A loop methionine stood out at the site on this PilZ domain-containing protein from Acidobacteriota. In the starting model, four residues of a nanobody (VHH) binder gathered around that one flexible, nonpolar residue. Every structure and every effect on binding described here was predicted by computation rather than measured.

Target sequence: MQRTRYPERRRTVRLPLQIPVKVRCRLPEGETIDLQASTYVISAHGALLLMDTPLIPGQSVRIFNEMTAESAECHVTSLREKRERRFVGVTFTSPNTDFWHIVFPKSGTRQAVRSPQTGALVPPGFRQDDHNQF

Starting nanobody sequence: QVQLQESGGGLVQAGGSLRLSCAASGNTSSINLVGWYRQAPGKEREFVAGIINGVLIYADSVKGRFTISRDNAKNTVYLQMNSLKPEDTAVYYCAAVLFGQTPFYWGQGTQVTVSS

A model of the two together, with the target as the first chain:
Amino acid sequence: MQRTRYPERRRTVRLPLQIPVKVRCRLPEGETIDLQASTYVISAHGALLLMDTPLIPGQSVRIFNEMTAESAECHVTSLREKRERRFVGVTFTSPNTDFWHIVFPKSGTRQAVRSPQTGALVPPGFRQDDHNQF
Amino acid sequence: QVQLQESGGGLVQAGGSLRLSCAASGNTSSINLVGWYRQAPGKEREFVAGIINGVLIYADSVKGRFTISRDNAKNTVYLQMNSLKPEDTAVYYCAAVLFGQTPFYWGQGTQVTVSS
Repeated sequence: MQRTRYPERRRTVRLPLQIPVKVRCRLPEGETIDLQASTYVISAHGALLLMDTPLIPGQSVRIFNEMTAESAECHVTSLREKRERRFVGVTFTSPNTDFWHIVFPKSGTRQAVRSPQTGALVPPGFRQDDHNQF
Repeated sequence: QVQLQESGGGLVQAGGSLRLSCAASGNTSSINLVGWYRQAPGKEREFVAGIINGVLIYADSVKGRFTISRDNAKNTVYLQMNSLKPEDTAVYYCAAVLFGQTPFYWGQGTQVTVSS
């Protein structure tokens, strides 16, 4: 299960943080629209977004971190639907490891992220190579 | 559904320190993100520091000088501000986002003034 057929570049640590974002997309007619969403999982290289609106893999978008008001260019890498919710994967078009203002732990370090409150929503479809226990 | 009350603002000389408090009430068990924003006169409100799922996040302008913390038993979030500069002068707002939601809840703000 943890082993995949993909290269080891998939070892990037993923954190289950729900950061509010705005997604700016260009429609085929050239019109720009803004969509409200949140991250479901983040990494140093992008995020998995929870959205009500589908985006097309390969599509370019601008993601606004609504926590900090910063933005970055991304491209859509995946679309997955689960229980009537849409999960959209995005990757930063250019390296932007500080976009989330989080120092991501290296693969194999203790995972520091844990909600002290109840009600944390963790995406069931994401597996990480990091340690699950603190 | 969540109410936020800031306290601890005031006047301080450059190089000094202040500690802000944000008491949360209402549906506090559903808070996903809680943190501090500030708005200086004539400027847009900007992020200062936050806690999301136990992870501490800081704006670059305050990293190393400000520390955010939480006392879950008191439902209170703190912002310890050290090495204050005149450019830190602003109204500081506590803010929260609940799980499964995107709108922000805001407190009323507390004034911080750093004199040179």

Numbering runs sequentially along each chain, without an antibody scheme. The methionine, target Met67, met Leu33 of the binder's CDR1 loop, Ile57 of CDR2, and framework residues Tyr37 and Phe47. Binder Ile52, Asn53 and Val55, also in CDR2, shared target Leu17, while CDR3 placed Thr102 against target Ala37 and Phe104 against target Pro20. Each new design was made by substitution in the best binder so far, called the working design, and compared with it.

## Positions 32 and 57

The predicted outcome of Asn32 to Thr and Ile57 to Gly was a large loss of binding. Asn32 had hydrogen-bonded to the backbone of target Gln18, and Ile57 had rested against target Met67, His101 and Ile102. Threonine has a shorter polar reach and glycine offers no side chain, so either could explain why the binder found no reliable position. Neither was kept.

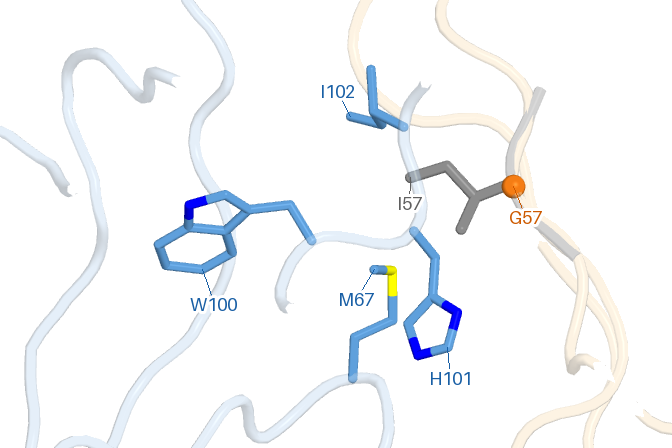
Ile57 to Gly is overlaid on the earlier pose, with the old side chain gray, the new residue orange, and target Met67, His101 and Ile102 blue. In every panel, a dashed line is a polar contact in that particular model; only those that persist from model to model count as bonds in the text.

## Positions 52 and 54

With Ile52 to Phe and Gly54 to Glu in place, the modelled binder fell far short of the working design. Ile52 had lain along target Leu17, Gln18 and Ile19, while Gly54 had grazed target Ser115 and Pro116. The new ring may have crowded the interface, although the complex was too uncertain to show this, and both substitutions were dropped.

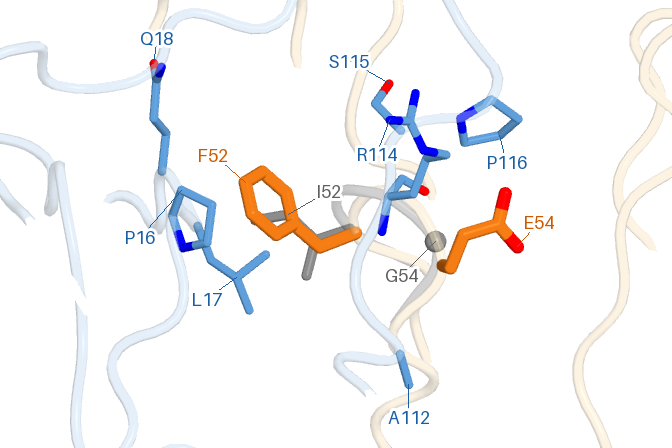
Ile52 to Phe and Gly54 to Glu are overlaid on the earlier pose near target Leu17, Gln18, Ser115 and Pro116.

## Positions 33 and 57

As a result of Leu33 to Ile and Ile57 to Trp, much of the predicted affinity was lost. Both original residues had touched target Met67. Branching nearer the backbone at one position, or a bulky indole at the other, could have spoiled that fit. No dependable complex emerged, and the working design stood.

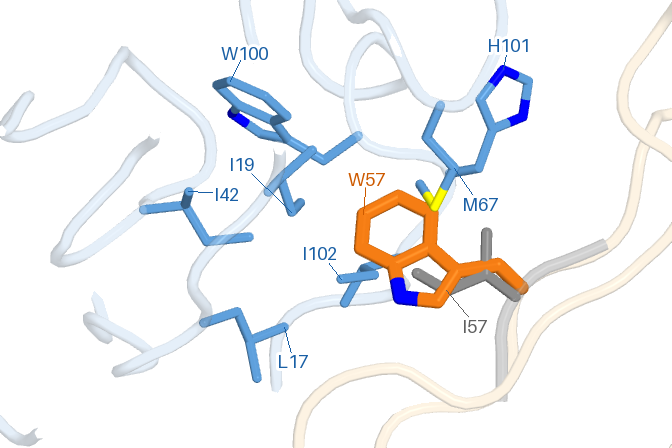
Ile57 to Trp is superimposed on the earlier pose beside target Met67, Trp100, His101 and Ile102.

## Positions 52 and 57

Ile52 to Val and Ile57 to Thr led to a steep fall in computed binding and were discarded. Valine removed a carbon from the side chain that had faced target Leu17, and threonine introduced a hydroxyl where hydrocarbon had met target Met67 and Ile102. Reduced nonpolar contact was a plausible cause, though the binder could not be placed securely.

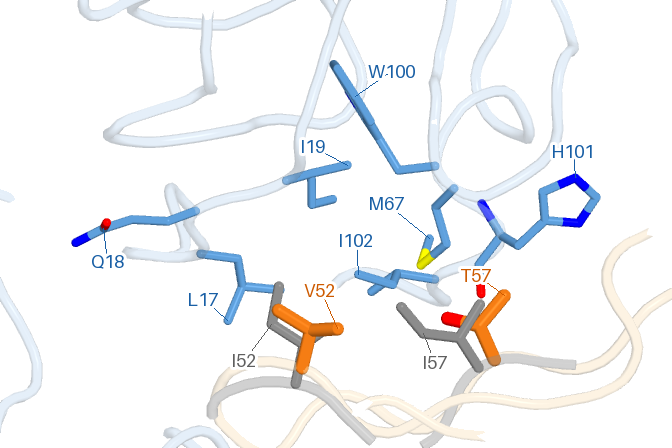
Ile52 to Val and Ile57 to Thr are overlaid on the earlier pose with target Leu17, Ile19, Met67 and Ile102.

## Positions 52 and 99

Carrying Ile52 to Tyr and Phe99 to Leu, the binder was predicted to perform far below the working design, which was retained. Phe99, in CDR3, had only brushed target Gln18 and Ser115. This second setback with a ring at position 52 suggested limited room beside target Leu17 and Ile19, but there was no trustworthy geometry to separate the two effects.

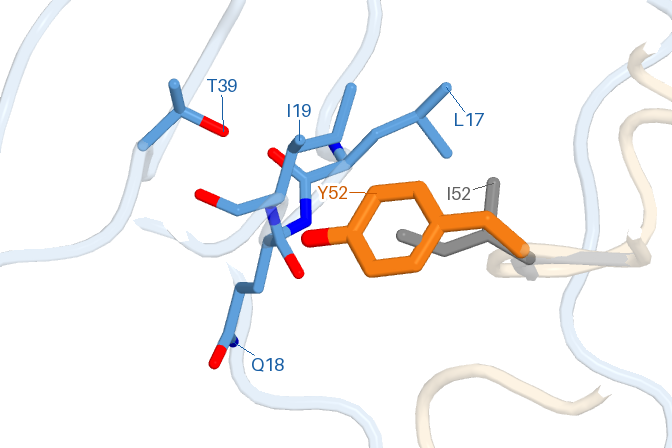
Ile52 to Tyr is set onto the earlier pose beside target Leu17, Gln18 and Ile19.

## Positions 28 and 99

Through Thr28 to Val and Phe99 to Pro, expected affinity dropped sharply. Thr28, in CDR1, had no lasting contact and Phe99 only marginal ones, so the contacts did not explain why the binding mode became uncertain. Proline restricts the backbone and may have reshaped CDR3. Both substitutions were set aside.

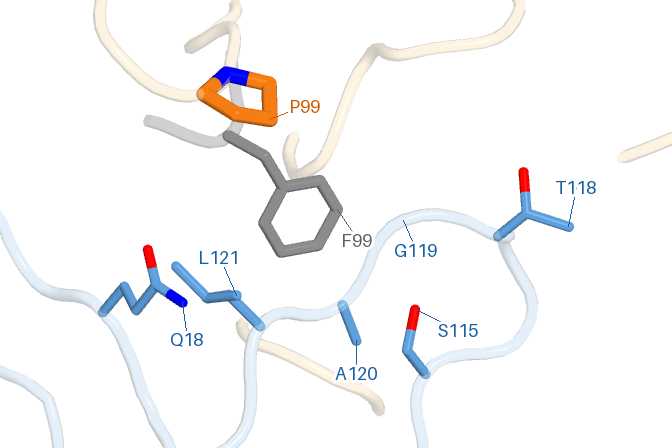
Phe99 to Pro is overlaid on the earlier pose near target Gln18, Ser115 and Leu121.

## Positions 29 and 57

The computed result of Ser29 to Tyr and Ile57 to Leu was a large loss of binding, and neither was kept. Ser29, in CDR1, had made no regular contact. Leucine matches isoleucine in size and nonpolar character but branches farther out, so the surface of target Met67, His101 and Ile102 may have been selective for shape. Without a reliable complex, the new tyrosine remained a possible cause too.

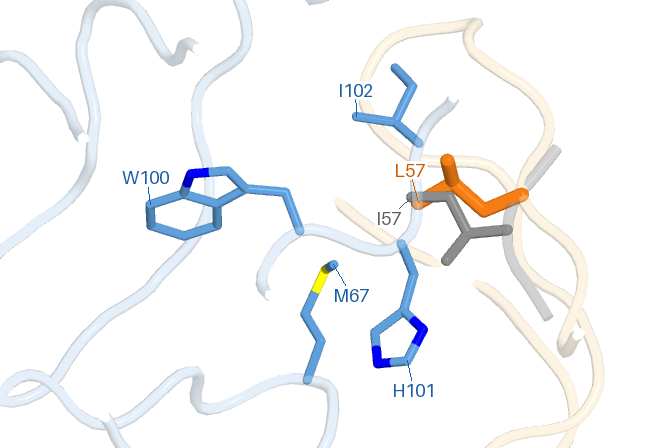
Ile57 to Leu is shown beside target Met67, Trp100, His101 and Ile102.

## Positions 58 and 99

With Tyr58 to Asn and Phe99 to Tyr, the modelled binder badly underperformed the working design, which stayed. Tyr58, in CDR2, had skimmed target His101, and Phe99 was similarly peripheral. These rings may have supported the binder's own loops, but neither their faint contacts nor the poorly defined new complex established a cause.

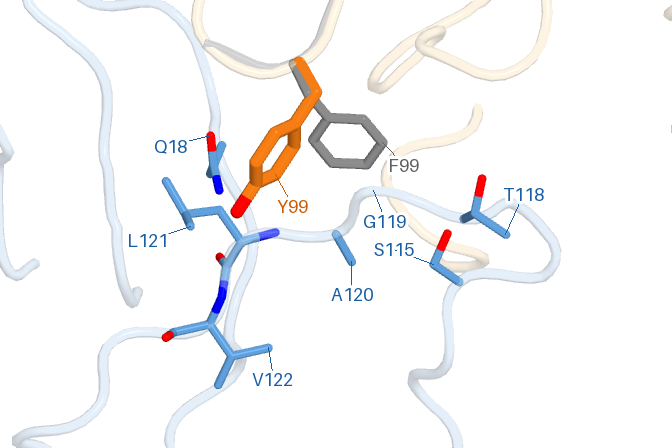
Phe99 to Tyr is superimposed on the earlier pose near target Gln18, Ser115, Leu121 and Val122.

## Positions 55 and 102

Val55 to Ala and Thr102 to Glu cost much of the predicted affinity and were discarded. Alanine offers less surface to target Leu17 and Ile102, which Val55 had touched, and glutamate brings a charge where Thr102 had met the nonpolar target Ala37. Either mismatch could have left the binder without a settled position.

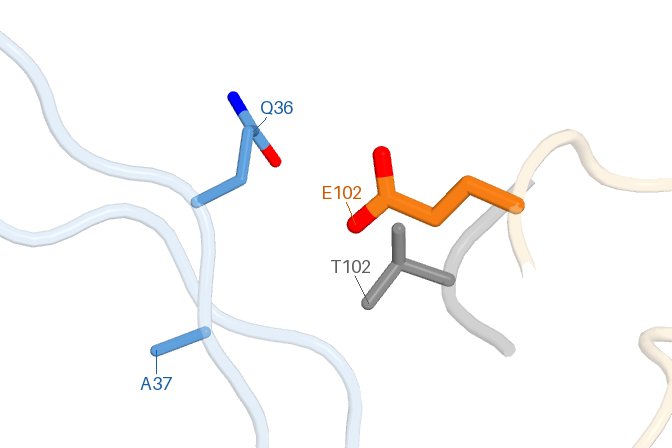
Thr102 to Glu is overlaid on the earlier pose beside target Gln36 and Ala37.

## Positions 54 and 104

The outcome of Gly54 to Asp and Phe104 to Ile was a severe loss of computed binding, leaving the working design unchanged. Gly54 had hardly met the target, whereas Phe104 had rested on target Pro20. Aromatic rings pair well with proline, and losing that pairing may have mattered, although the new arrangement was too doubtful to interpret.

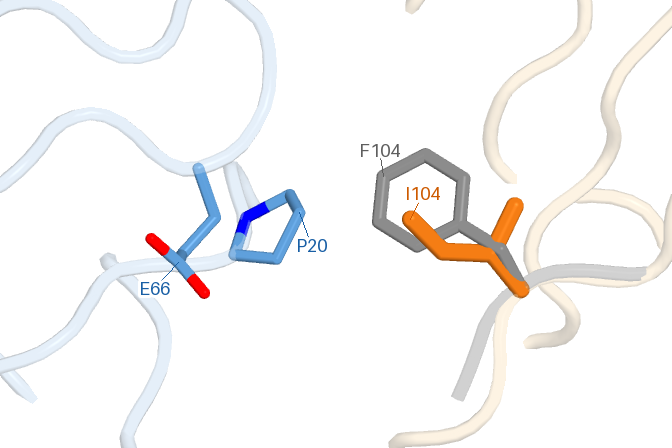
Phe104 to Ile is set onto the earlier pose beside target Pro20 and Glu66.

## Positions 52 and 100

With Ile52 to Ala and Gly100 to Ser in place, the binder was predicted to trail the working design by far, and both were dropped. Alanine removed most of the side chain that had lain along target Leu17, Gln18 and Ile19. Gly100 had only grazed target Gln18, but may have lent CDR3 flexibility. No dependable complex was available to distinguish these explanations.

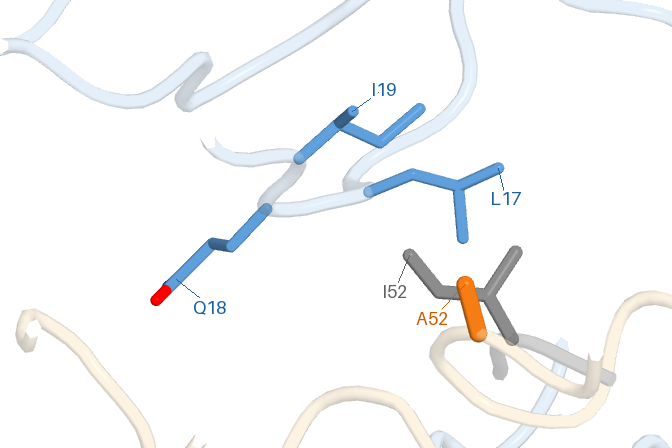
Ile52 to Ala is shown with target Leu17, Gln18 and Ile19.

## Positions 29 and 54

As a result of Ser29 to Asp and Gly54 to Asp, predicted affinity was gained, and both entered the working design. Neither aspartate held a lasting contact, and the light touch of Gly54 on target Ser115 and Pro116 was gone, so contacts did not explain the gain. Longer-range attraction to basic residues such as target Arg114 was one possibility. The acceptance of Asp54 also suggested that the earlier loss involving it owed more to Phe104 to Ile.

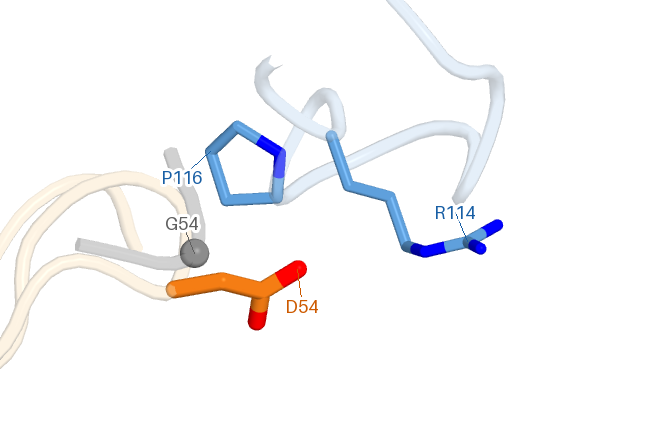
Gly54 to Asp is shown near target Arg114 and Pro116.

## Positions 32 and 53

Asn32 to Ser and Asn53 to Lys produced a large loss of modelled binding and were not kept. Serine may have been too short to maintain the hydrogen bond to the backbone of target Gln18. Lysine replaced a neutral residue against target Leu17 and could have been repelled by nearby target Arg114. The binder's placement was too uncertain to confirm either idea.

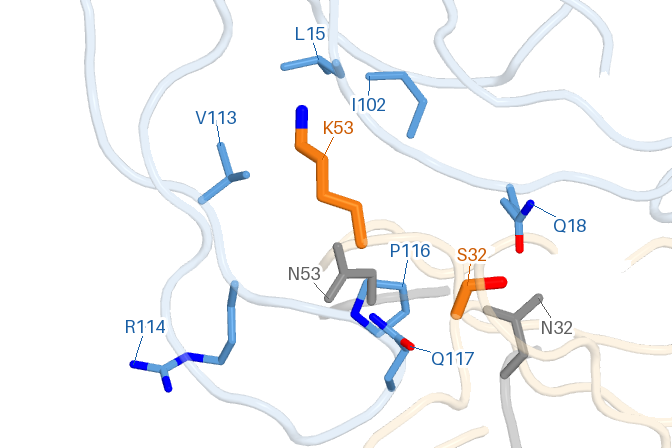
Asn53 to Lys and Asn32 to Ser are shown with target Gln18, Arg114, Pro116 and Gln117.

## Positions 29 and 102

Bearing Asp29 to Tyr and Thr102 to Asp, the binder fell far behind the working design in the prediction, and both were rejected. Asp29 had no regular partner, while Thr102 had touched target Ala37. A second loss with an acid at position 102 hinted that charge was unwelcome there. However, Tyr29 had also appeared in an earlier loss, and the ill-defined complex left the cause open.

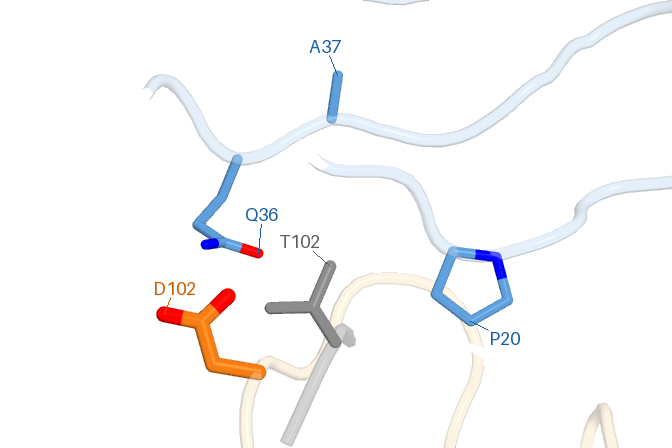
Thr102 to Asp is overlaid on the earlier pose near target Pro20, Gln36 and Ala37.

## Positions 56 and 100

Through Leu56 to Thr and Gly100 to Phe, computed affinity rose, and both joined the working design. Position 56, in CDR2, made no lasting contact before or after. Where Gly100 had lacked a steady partner, Phe100 lay against target Gln18, Leu50 and Arg85, and its backbone hydrogen-bonded to that glutamine. The binder also shifted, bringing Ile52 onto target Met67 and easing Asn53 away from target Leu17. The new ring was a tempting explanation, but the pair of substitutions did not isolate it.

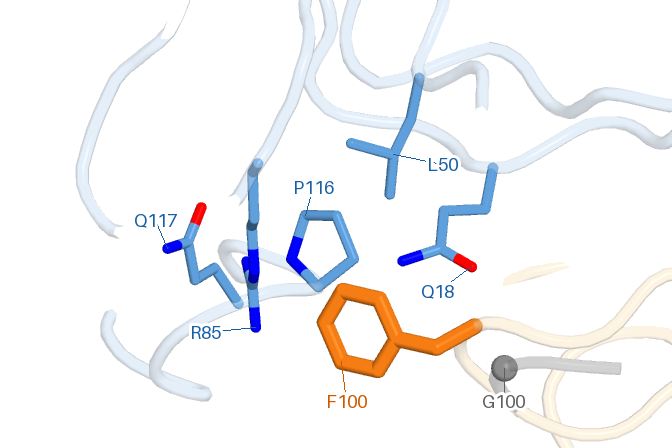
Gly100 to Phe is shown with target Gln18, Leu50 and Arg85.

## Positions 33 and 100

The predicted outcome of Leu33 to Phe and Phe100 to His was a large loss of binding, so the working design stood. Leu33 had by then reached both target Pro20 and Met67, whereas Phe33 met only the methionine. The more polar His100 kept the backbone hydrogen bond but lost the packing against target Gln18, Leu50 and Arg85. Binder Asn53 regained target Leu17, but Val55 left it, and Ile52 parted from target Met67. A bulky ring at position 33 may have disturbed the wider fit, though its share of the loss was unresolved.

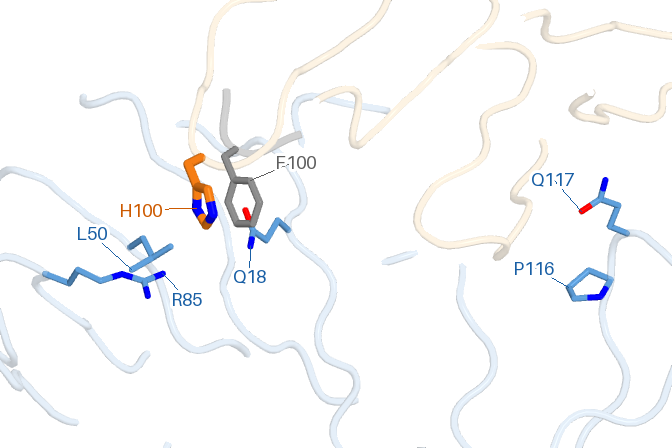
Phe100 to His is shown beside target Gln18, Leu50 and Arg85.

## Positions 28 and 100

With Thr28 to Val and Phe100 to Gly in place, the modelled binder roughly matched the working design, which kept Thr28 and Phe100. Position 28 still had no regular contact, and Gly100 merely brushed target Gln18, without the ring's packing or the hydrogen bond. Binder Ile52 exchanged target Ile19 and Met67 for Leu17 and Gln18, binder Asn53 returned to target Leu17, and binder Leu33 lost target Pro20. This rearrangement may have compensated. Phe100 thus appeared dispensable despite its contacts, and Thr56 may have contributed to the earlier gain.

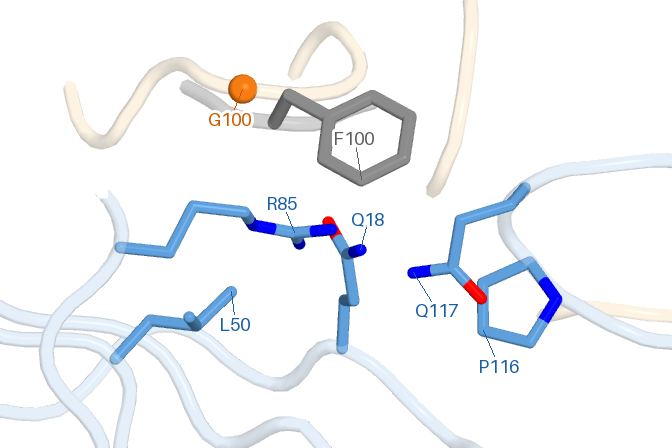
Phe100 to Gly is shown near target Gln18, Leu50 and Arg85.

## Positions 53 and 55

As a result of Asn53 to Tyr and Val55 to Phe, expected affinity increased, and both were carried forward. Asn53 had only skimmed target Leu17, whereas Tyr53 lay against it and along target Val113, Arg114, Ser115 and Pro116. Phe55 preserved the valine's contacts with target Leu17 and Ile102 and added Leu15. Together, the broad rings probably covered surface that the smaller residues had left open.

Elsewhere, binder Asp29 reached target Gln117 and framework Arg70 met target Pro116. Binder Ile52 moved from target Ile19 and Met67 to Leu17, while binder Thr102 lost a contact with target Gln36.

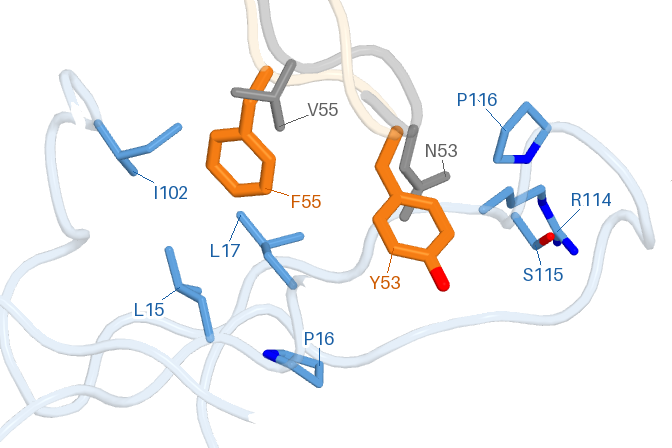
Asn53 to Tyr and Val55 to Phe are shown with target Leu15, Leu17, Ile102, Arg114 and Pro116.

## The resulting binder

This last design was the best overall, with a confidently modelled interface and far better predicted binding than the start. It carried Ser29 to Asp, Asn53 to Tyr, Gly54 to Asp, Val55 to Phe, Leu56 to Thr and Gly100 to Phe.

Final nanobody sequence: QVQLQESGGGLVQAGGSLRLSCAASGNTDSINLVGWYRQAPGKEREFVAGIIYDFTIYADSVKGRFTISRDNAKNTVYLQMNSLKPEDTAVYYCAAVLFFQTPFYWGQGTQVTVSS

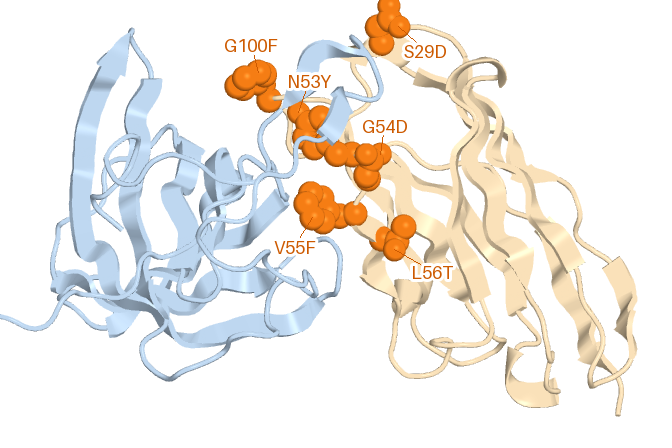
The whole final complex is shown with the target pale blue, the binder pale orange, and side chains that differ from the start as orange spheres.

## What the predictions favored

The predictions favored a largely nonpolar CDR2 face, with isoleucine at binder position 52 against target Leu17 and at position 57 against target Met67, His101 and Ile102. Beside these, they favored aromatic rings at binder positions 53 and 55, reaching the target from Leu15 and Leu17 across to Pro116. The best design also kept hydrogen bonds from binder Asn32 and Tyr37 to the target backbone, binder Phe47 against target Met67 and Thr68, and binder Phe104 against target Pro20. Binder Asp29 and Asp54 were favored as a pair, as were Thr56 and Phe100, although glycine appeared to serve about as well at position 100.

The predictions disfavored every design that replaced binder Ile52 or Ile57, whether with a larger, smaller or similar residue. They also went against designs that altered binder Asn32, Leu33, Phe99 or Phe104, or placed an acid at position 102 opposite target Ala37. Because all substitutions came in pairs, these cautions were firmest where losses recurred with different partners, above all at the two isoleucines.